Client: The target is the DED domain-containing protein from Mytilus edulis: MVDRGTVVDVDNELEAFDVQSIKFLVKNFIHHVQLKKCLSLLDVFTALEVVKHITENNWKEFLSECLFMIGKRNIIHILGLNSSEIEERIQRKEGFLIPFRTALYNIAEDLDSTEIEKLKQEAINMVPNIIPALRKVTSMYDFLDILEKRLLISHHSSDIFLVMLERINRSDLGIFIRDFSGKSLSFI

The starting minibinder is: SPLDLIDDDVDGYEPEDFSDEELQLRAIMNQVIAANAKAKGDTALERASAHRAGIILSELASRQ

Predicted structure:
Amino acid sequence: MVDRGTVVDVDNELEAFDVQSIKFLVKNFIHHVQLKKCLSLLDVFTALEVVKHITENNWKEFLSECLFMIGKRNIIHILGLNSSEIEERIQRKEGFLIPFRTALYNIAEDLDSTEIEKLKQEAINMVPNIIPALRKVTSMYDFLDILEKRLLISHHSSDIFLVMLERINRSDLGIFIRDFSGKSLSFI
Amino acid sequence: SPLDLIDDDVDGYEPEDFSDEELQLRAIMNQVIAANAKAKGDTALERASAHRAGIILSELASRQ
């Protein structure tokens, strides 16, 4: 069983935006409807436990990896772990998070609101019938969600998104997702 | 247009997560993107979207 008290202690060190970032990182593990209902870190980890994605034996390592990825390394000690151990596991490809997910997160965090609007315009220029879906989009997390749900990007290929990034003069961000351009992911 | 039927309120992120109908619509969309890109001489987008359509159609074929 996940220790609720410890999860709440971590949540108290987080801001609301940090929880949204964690939700983005873990969204493939939780059904869309259930994920939308999650407001706190405890909600997210309860949902992950219900679907058996985390257990009593691994939830601390999972949360530590989330904290590492969102730049909250100073909080990892609450879980009795250190960031060096988490970093080494990621480097050995033994992490819990999906690498494609973390790549999209890194790109999203390096784009500002002006650049998000430029990306929306590029999507409008390229993709038929996408305007209604994009009207309510104000964040990169929401923008990427639309691209994924339209199967314009996935771990098999993100080349359409690379073209969009190039068109807004952010081909520099391609470093994060270049390995997913027509390549099958292997976790072995 | 069949592309008006695309429902963005879905729970999928990878081709394997979608129904046959949802996959067909998204394959058509990527083929249209590729065709429009070809007409403009936009080789990078044409290749990228044609490859996406191929991935989606491969998933459909695997379900036979």

Consultant: All structures and binding effects here are computed predictions; none is measured.

Client: Does swapping the binder's arginine 26 to aspartate, lysine 40 to glutamate and leucine 45 to isoleucine cost us any binding?

Consultant: Arg26 hydrogen-bonds to the target's Lys149 backbone and touches Arg150 and Leu151, Lys40 grazes target Asn125, and Leu45 rests on target Met126. Predicted binding falls sharply, with no reliable pose, so we keep the starting design as the baseline. Losing Arg26's backbone bond may matter, but the swaps can't be separated.

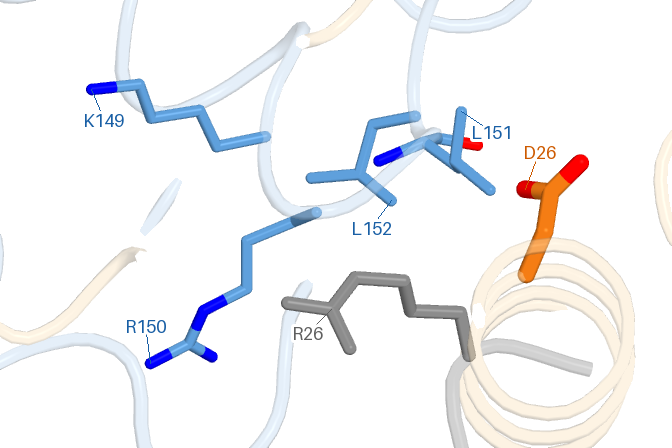
Arginine 26 to aspartate, overlaid on the earlier pose, with the old side chain gray, the new one orange and target Lys149 through Leu152 blue. The close-ups each come from a single predicted structure, whose polar contacts are dashed; the text follows the consensus of the predictions, so the two can differ.

Client: Will aspartate 11 to serine let the binder engage more strongly?

Consultant: Asp11 hydrogen-bonds to the target's His31 and the backbone of its His32. Predicted strength is about the same, so the baseline stays. Serine only brushes those histidines, while the binder's Pro15 and Glu16 pick up target His156, perhaps compensating.

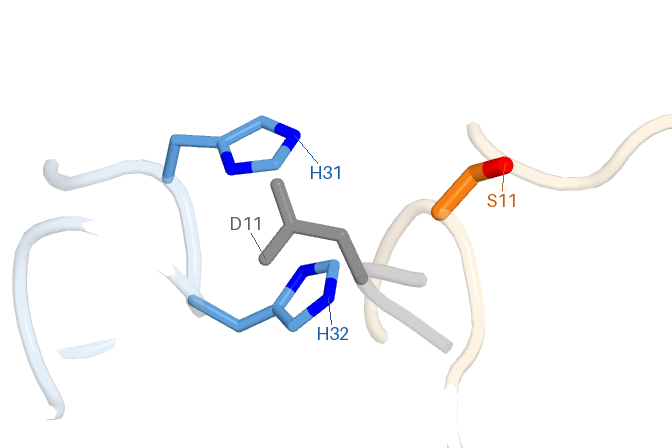
Aspartate 11 to serine, with target His31 and His32.

Client: Does phenylalanine 18 to lysine sacrifice strength?

Consultant: Phe18 lies against target Lys149 and Leu151. Yes, the predicted sacrifice is large. Lysine still touches Leu151 and bonds to the Lys149 backbone, but the binder's Leu3 and Asp4 lose their contacts. A positive charge probably replaces the ring poorly beside target Lys149 and Arg150.

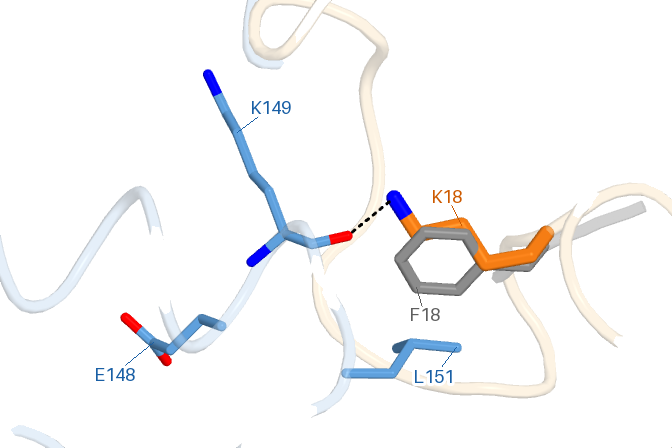
Phenylalanine 18 to lysine, with target Glu148, Lys149 and Leu151.

Client: Does a variant with aspartate 8 to methionine, leucine 45 to phenylalanine and isoleucine 56 to leucine outperform the baseline?

Consultant: Asp8 forms a salt bridge with target Arg150, while Leu45 and Ile56 meet target Met126 and Leu151. The variant is predicted to underperform badly, and its placement is uncertain. Methionine cannot make that salt bridge, though either other swap could contribute.

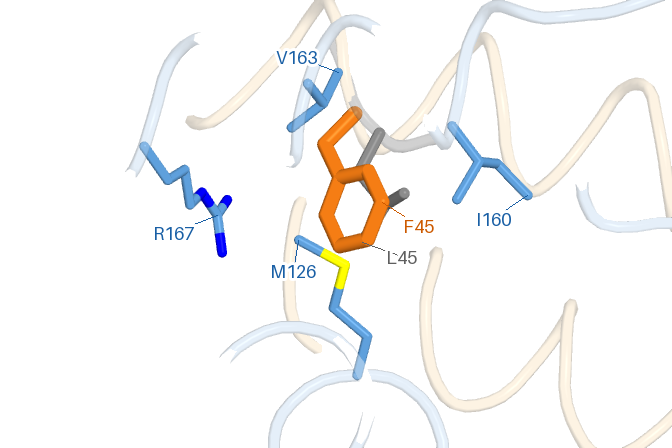
Leucine 45 to phenylalanine, with target Met126, Ile160, Val163 and Arg167.

Client: Suppose we swap isoleucine 33 to lysine. What happens?

Consultant: Ile33, in the first helix, sits against target Val127 and Pro128. Predicted binding decreases steeply, and no dependable pose emerges. The likely cause is a charge pushed into a nonpolar patch.

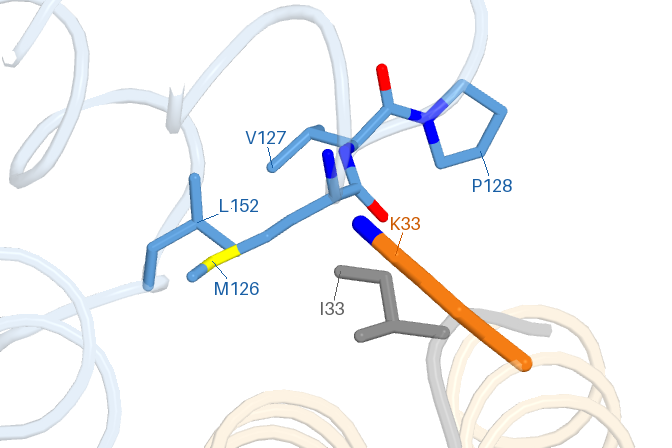
Isoleucine 33 to lysine, overlaid on the earlier pose, with target Met126, Val127, Pro128 and Leu152.

Client: Does tyrosine 13 to histidine cost anything?

Consultant: Tyr13, in the long opening loop, touches target Lys27, Asn28 and Glu148. Binding holds in the prediction, and the baseline is unchanged. Histidine keeps the first two contacts and hydrogen-bonds to Glu148, so tyrosine itself seems unnecessary.

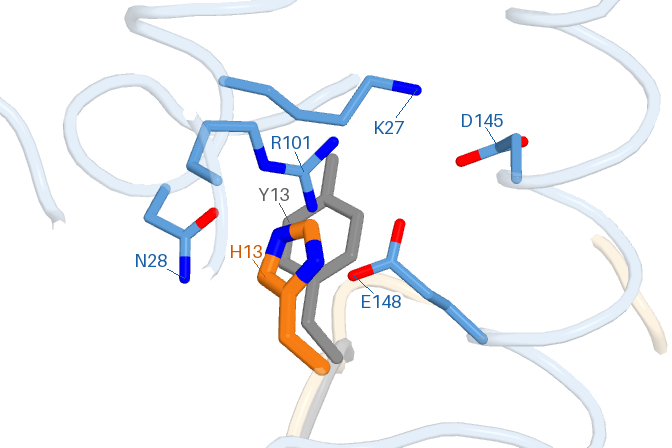
Tyrosine 13 to histidine, with target Lys27, Asn28, Asp145 and Glu148.

Client: Will tyrosine 13 to serine, arginine 26 to glutamine and valine 32 to phenylalanine strengthen engagement?

Consultant: Tyr13 and Arg26 make the contacts just described, and Val32 leans on target Pro128. No, predicted engagement is far weaker, without a trustworthy pose. Arg26 is again replaced in a losing variant, which is suggestive but doesn't isolate it.

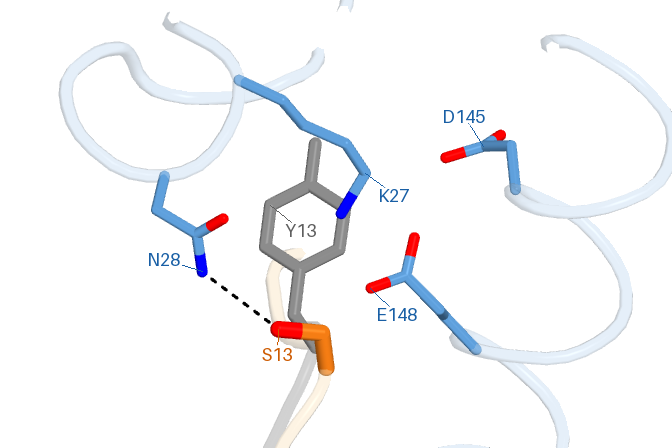
Tyrosine 13 to serine, with target Lys27, Asn28, Asp145 and Glu148.

Client: Do leucine 3 to asparagine, glutamate 14 to arginine and alanine 44 to leucine sacrifice strength?

Consultant: Leu3 covers target Pro128, Glu14 touches target Ser154 and hydrogen-bonds to His155, and Ala44 skims target Val163. Yes, predicted strength drops. Asn3 and Leu44 make only glancing contact, Arg14 touches His155 without the bond, and the binder's Met29 leaves target Val127 and Pro128. These losses plausibly add up.

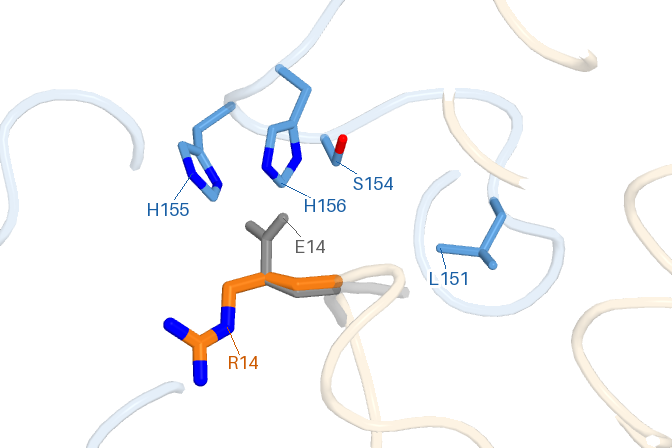
Glutamate 14 to arginine, with target Leu151, Ser154, His155 and His156.

Client: Is it correct that phenylalanine 18 to leucine beats the baseline?

Consultant: The Phe18 ring spans target Lys149 and Leu151. The variant is predicted to underperform, though less severely than with lysine. Leucine keeps only Leu151, suggesting that this site rewards a broad ring as well as nonpolar character.

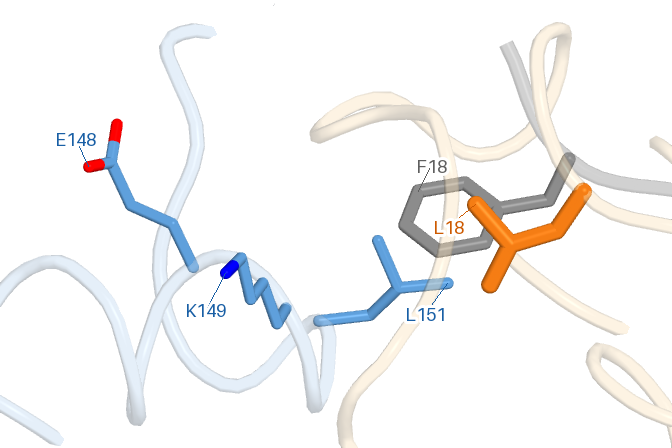
Phenylalanine 18 to leucine, with target Glu148, Lys149 and Leu151.

Client: What happens with phenylalanine 18 to valine, lysine 40 to arginine and alanine 48 to glutamate?

Consultant: Besides Phe18's two partners, Lys40 grazes target Asn125, and Ala48 fits against target Asp159 and Ile160. Predicted binding decreases greatly, leaving the pose unresolved. Valine may be too small, and glutamate may repel Asp159; neither is tested alone.

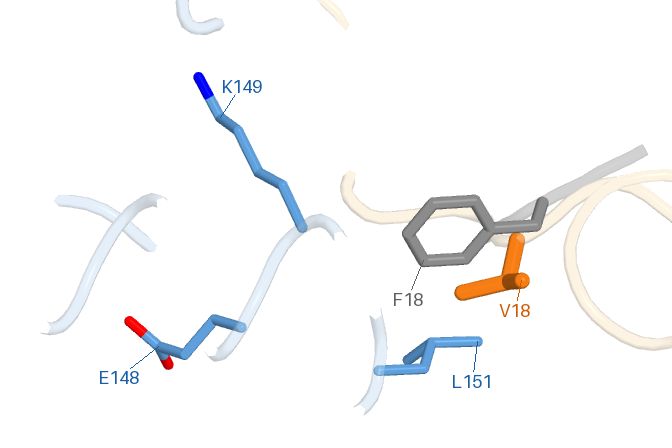
Phenylalanine 18 to valine, overlaid on the earlier pose, with target Glu148, Lys149 and Leu151.

Client: Does asparagine 30 to phenylalanine cost us binding?

Consultant: Asn30, in the first helix, only just reaches target Arg150, Leu151, Leu152 and Ile160. No, the variant gains predicted binding and becomes the baseline. Phe30 settles against both leucines and Ile160, apparently covering a hydrophobic patch that the small polar residue left underused.

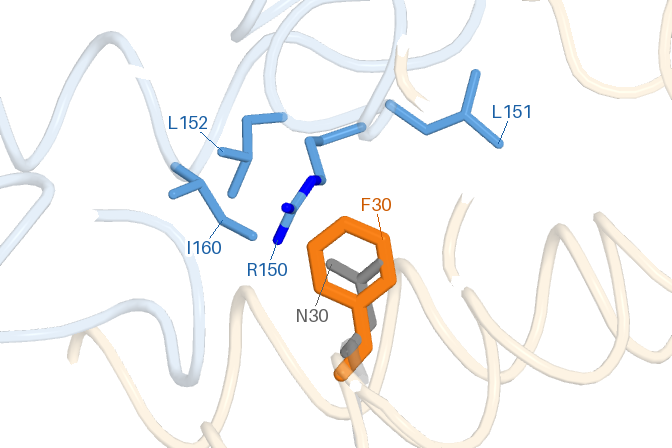
Asparagine 30 to phenylalanine, with target Arg150, Leu151, Leu152 and Ile160.

Client: Will glutamate 16 to asparagine make it engage more strongly?

Consultant: In this baseline, Glu16 hydrogen-bonds to target His156. Predicted engagement is about as strong, so we keep Glu16. Asparagine makes no lasting contact, implying that the bond contributes little.

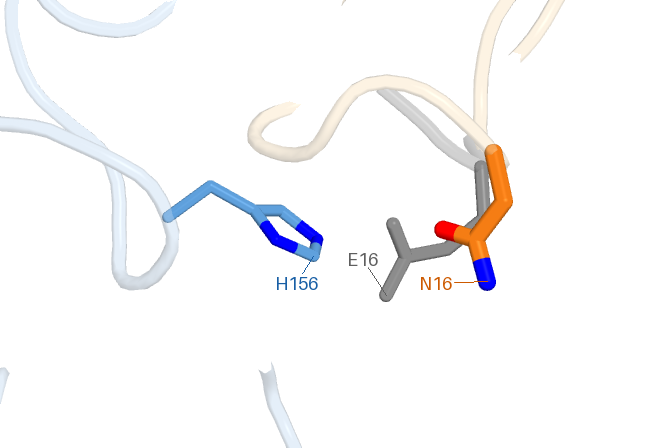
Glutamate 16 to asparagine, with target His156.

Client: Do leucine 3 to proline, glutamate 16 to alanine and leucine 45 to lysine sacrifice strength?

Consultant: Leu3 now touches target Pro128 and Asn129, Glu16 bonds to target His156, and Leu45 rests on target Met126. Yes, predicted strength collapses, and the binder finds no convincing position. Since Glu16's bond looks dispensable, the two lost leucines are likelier culprits.

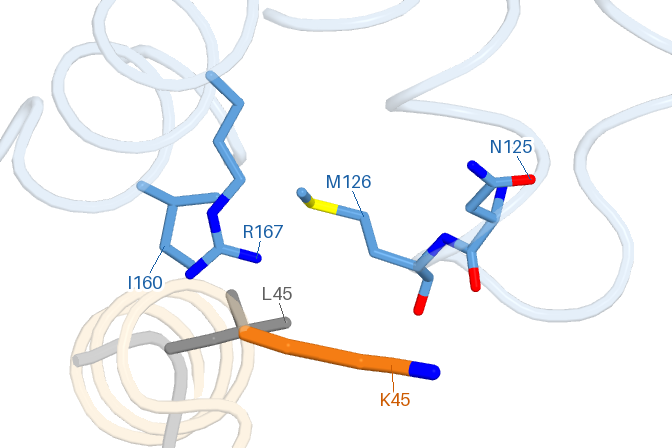
Leucine 45 to lysine, overlaid on the earlier pose, with target Asn125, Met126, Ile160 and Arg167.

Client: Does lysine 40 to isoleucine outperform the baseline?

Consultant: Lys40 hardly reaches target Asn125. Predicted performance is on par, and the baseline stands. Isoleucine has no consistent partner, so this position seems peripheral.

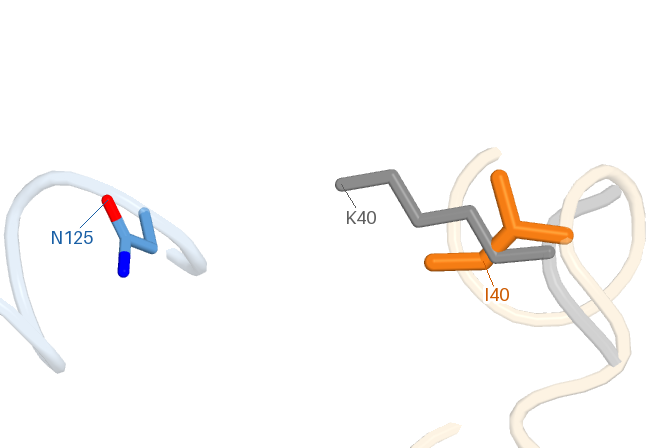
Lysine 40 to isoleucine, with target Asn125.

Client: What happens if we swap tyrosine 13 to lysine?

Consultant: Tyr13 still lies against target Lys27, Asn28 and Glu148. Predicted binding stays put, as does the baseline. Lysine loses those contacts and the pose shifts: the binder's Asp7 replaces Asp8 in pairing with target Arg150, and its Asp11 pairs with target Lys36. The acidic loop seems able to compensate.

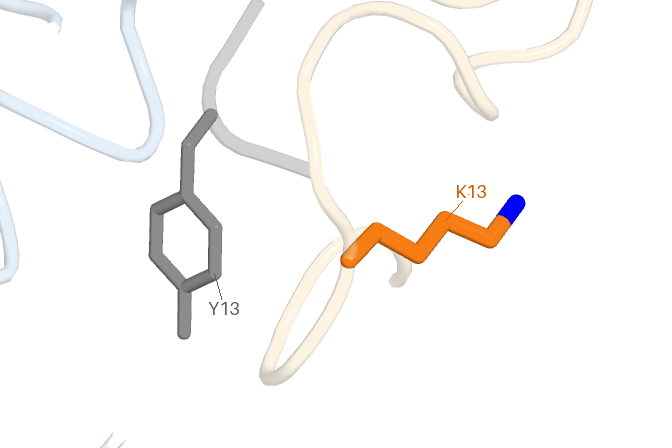
Tyrosine 13 to lysine, with the old binder overlaid on the new pose.

Client: Do glutamine 31 to arginine, isoleucine 33 to methionine and arginine 52 to methionine cost any binding?

Consultant: Gln31 has no regular partner, and Ile33 touches target Val127 and Pro128. Arg52, in the second helix, hydrogen-bonds to target Ser157 and the Leu151 backbone. No, predicted binding improves, making this variant the baseline. Met33 keeps both partners and adds target Met126, Leu152 and Ile160, Met52 lies on Leu151, and Arg31 stays unengaged. Fuller hydrophobic packing is a plausible reason, though no single swap can take the credit.

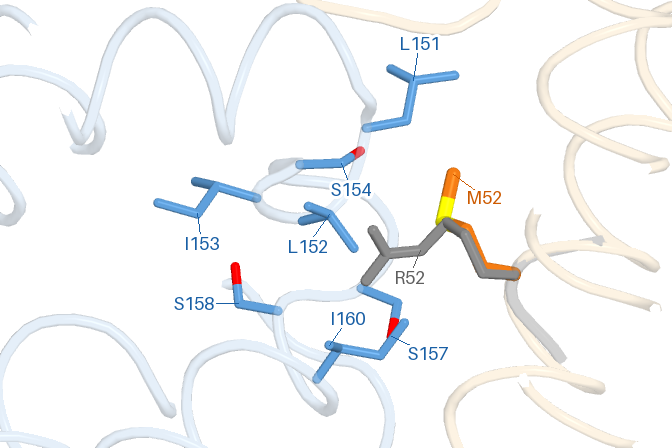
Arginine 52 to methionine, with target Leu151, Leu152, Ser154, Ser157 and Ile160.

Client: Will glutamate 14 to arginine, methionine 33 to phenylalanine and methionine 52 to aspartate strengthen engagement?

Consultant: Glu14 hydrogen-bonds to target Ser154 and the His155 backbone, Met33 spans that hydrophobic patch, and Met52 covers target Leu151. No, predicted engagement is much weaker, and the pose moves. Arg14 merely brushes target Asn28, and Phe33 retains only Val127. Asp52 bonds to the target backbone but sits close to the like-charged Asp159. Lost packing and repulsion probably both contribute.

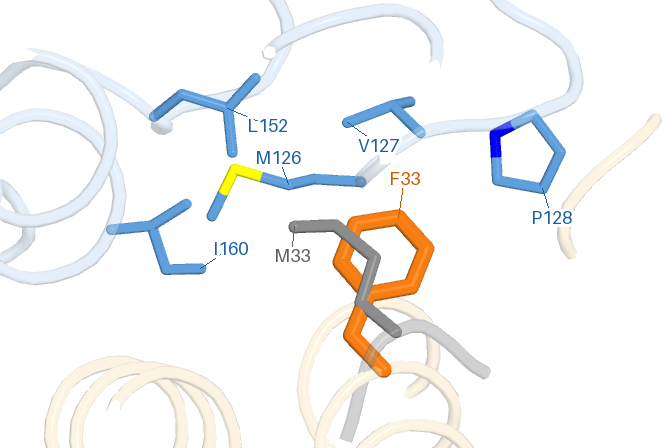
Methionine 33 to phenylalanine, with target Met126, Val127, Pro128, Leu152 and Ile160.

Client: Which design is best overall?

Consultant: The one carrying Phe30, Arg31, Met33 and Met52. It has a confidently modelled interface and is predicted to bind far better than the start: SPLDLIDDDVDGYEPEDFSDEELQLRAIMFRVMAANAKAKGDTALERASAHMAGIILSELASRQ

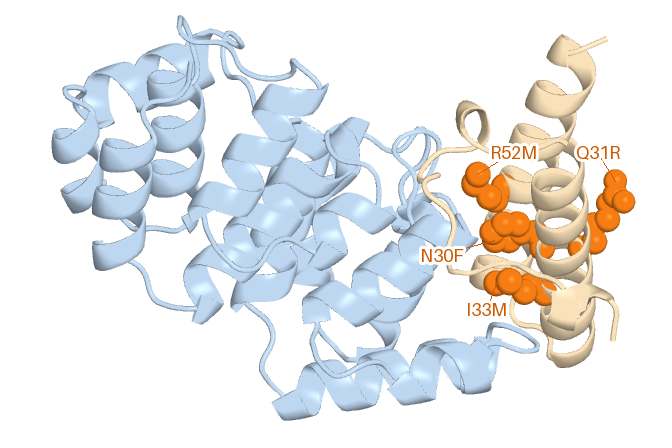
The final complex, with the target pale blue, the binder pale orange and side chains that differ from the start as orange spheres.

Client: What does this target want from a binder?

Consultant: The predictions favor nonpolar cover for the target's Met126, Val127, Pro128, Leu151, Leu152 and Ile160. On the binder, the clearest preferences are phenylalanine at 18 and 30 and an uncharged, hydrophobic residue at 33. Methionines at 33 and 52 fare well, though only as part of a group.

They also lean toward keeping Arg26 for the target's Lys149 backbone, Glu14 for its Ser154 and His155, an acidic loop residue near its Arg150, and leucines at 3 and 45, though that evidence comes largely from combined swaps. Binder positions 11, 13, 16 and 40 tolerate the single swaps tried. The predictions argue against lysine at 18 or 33, a smaller side chain at 18 and, more tentatively, acids at 48 or 52 beside the target's Asp159.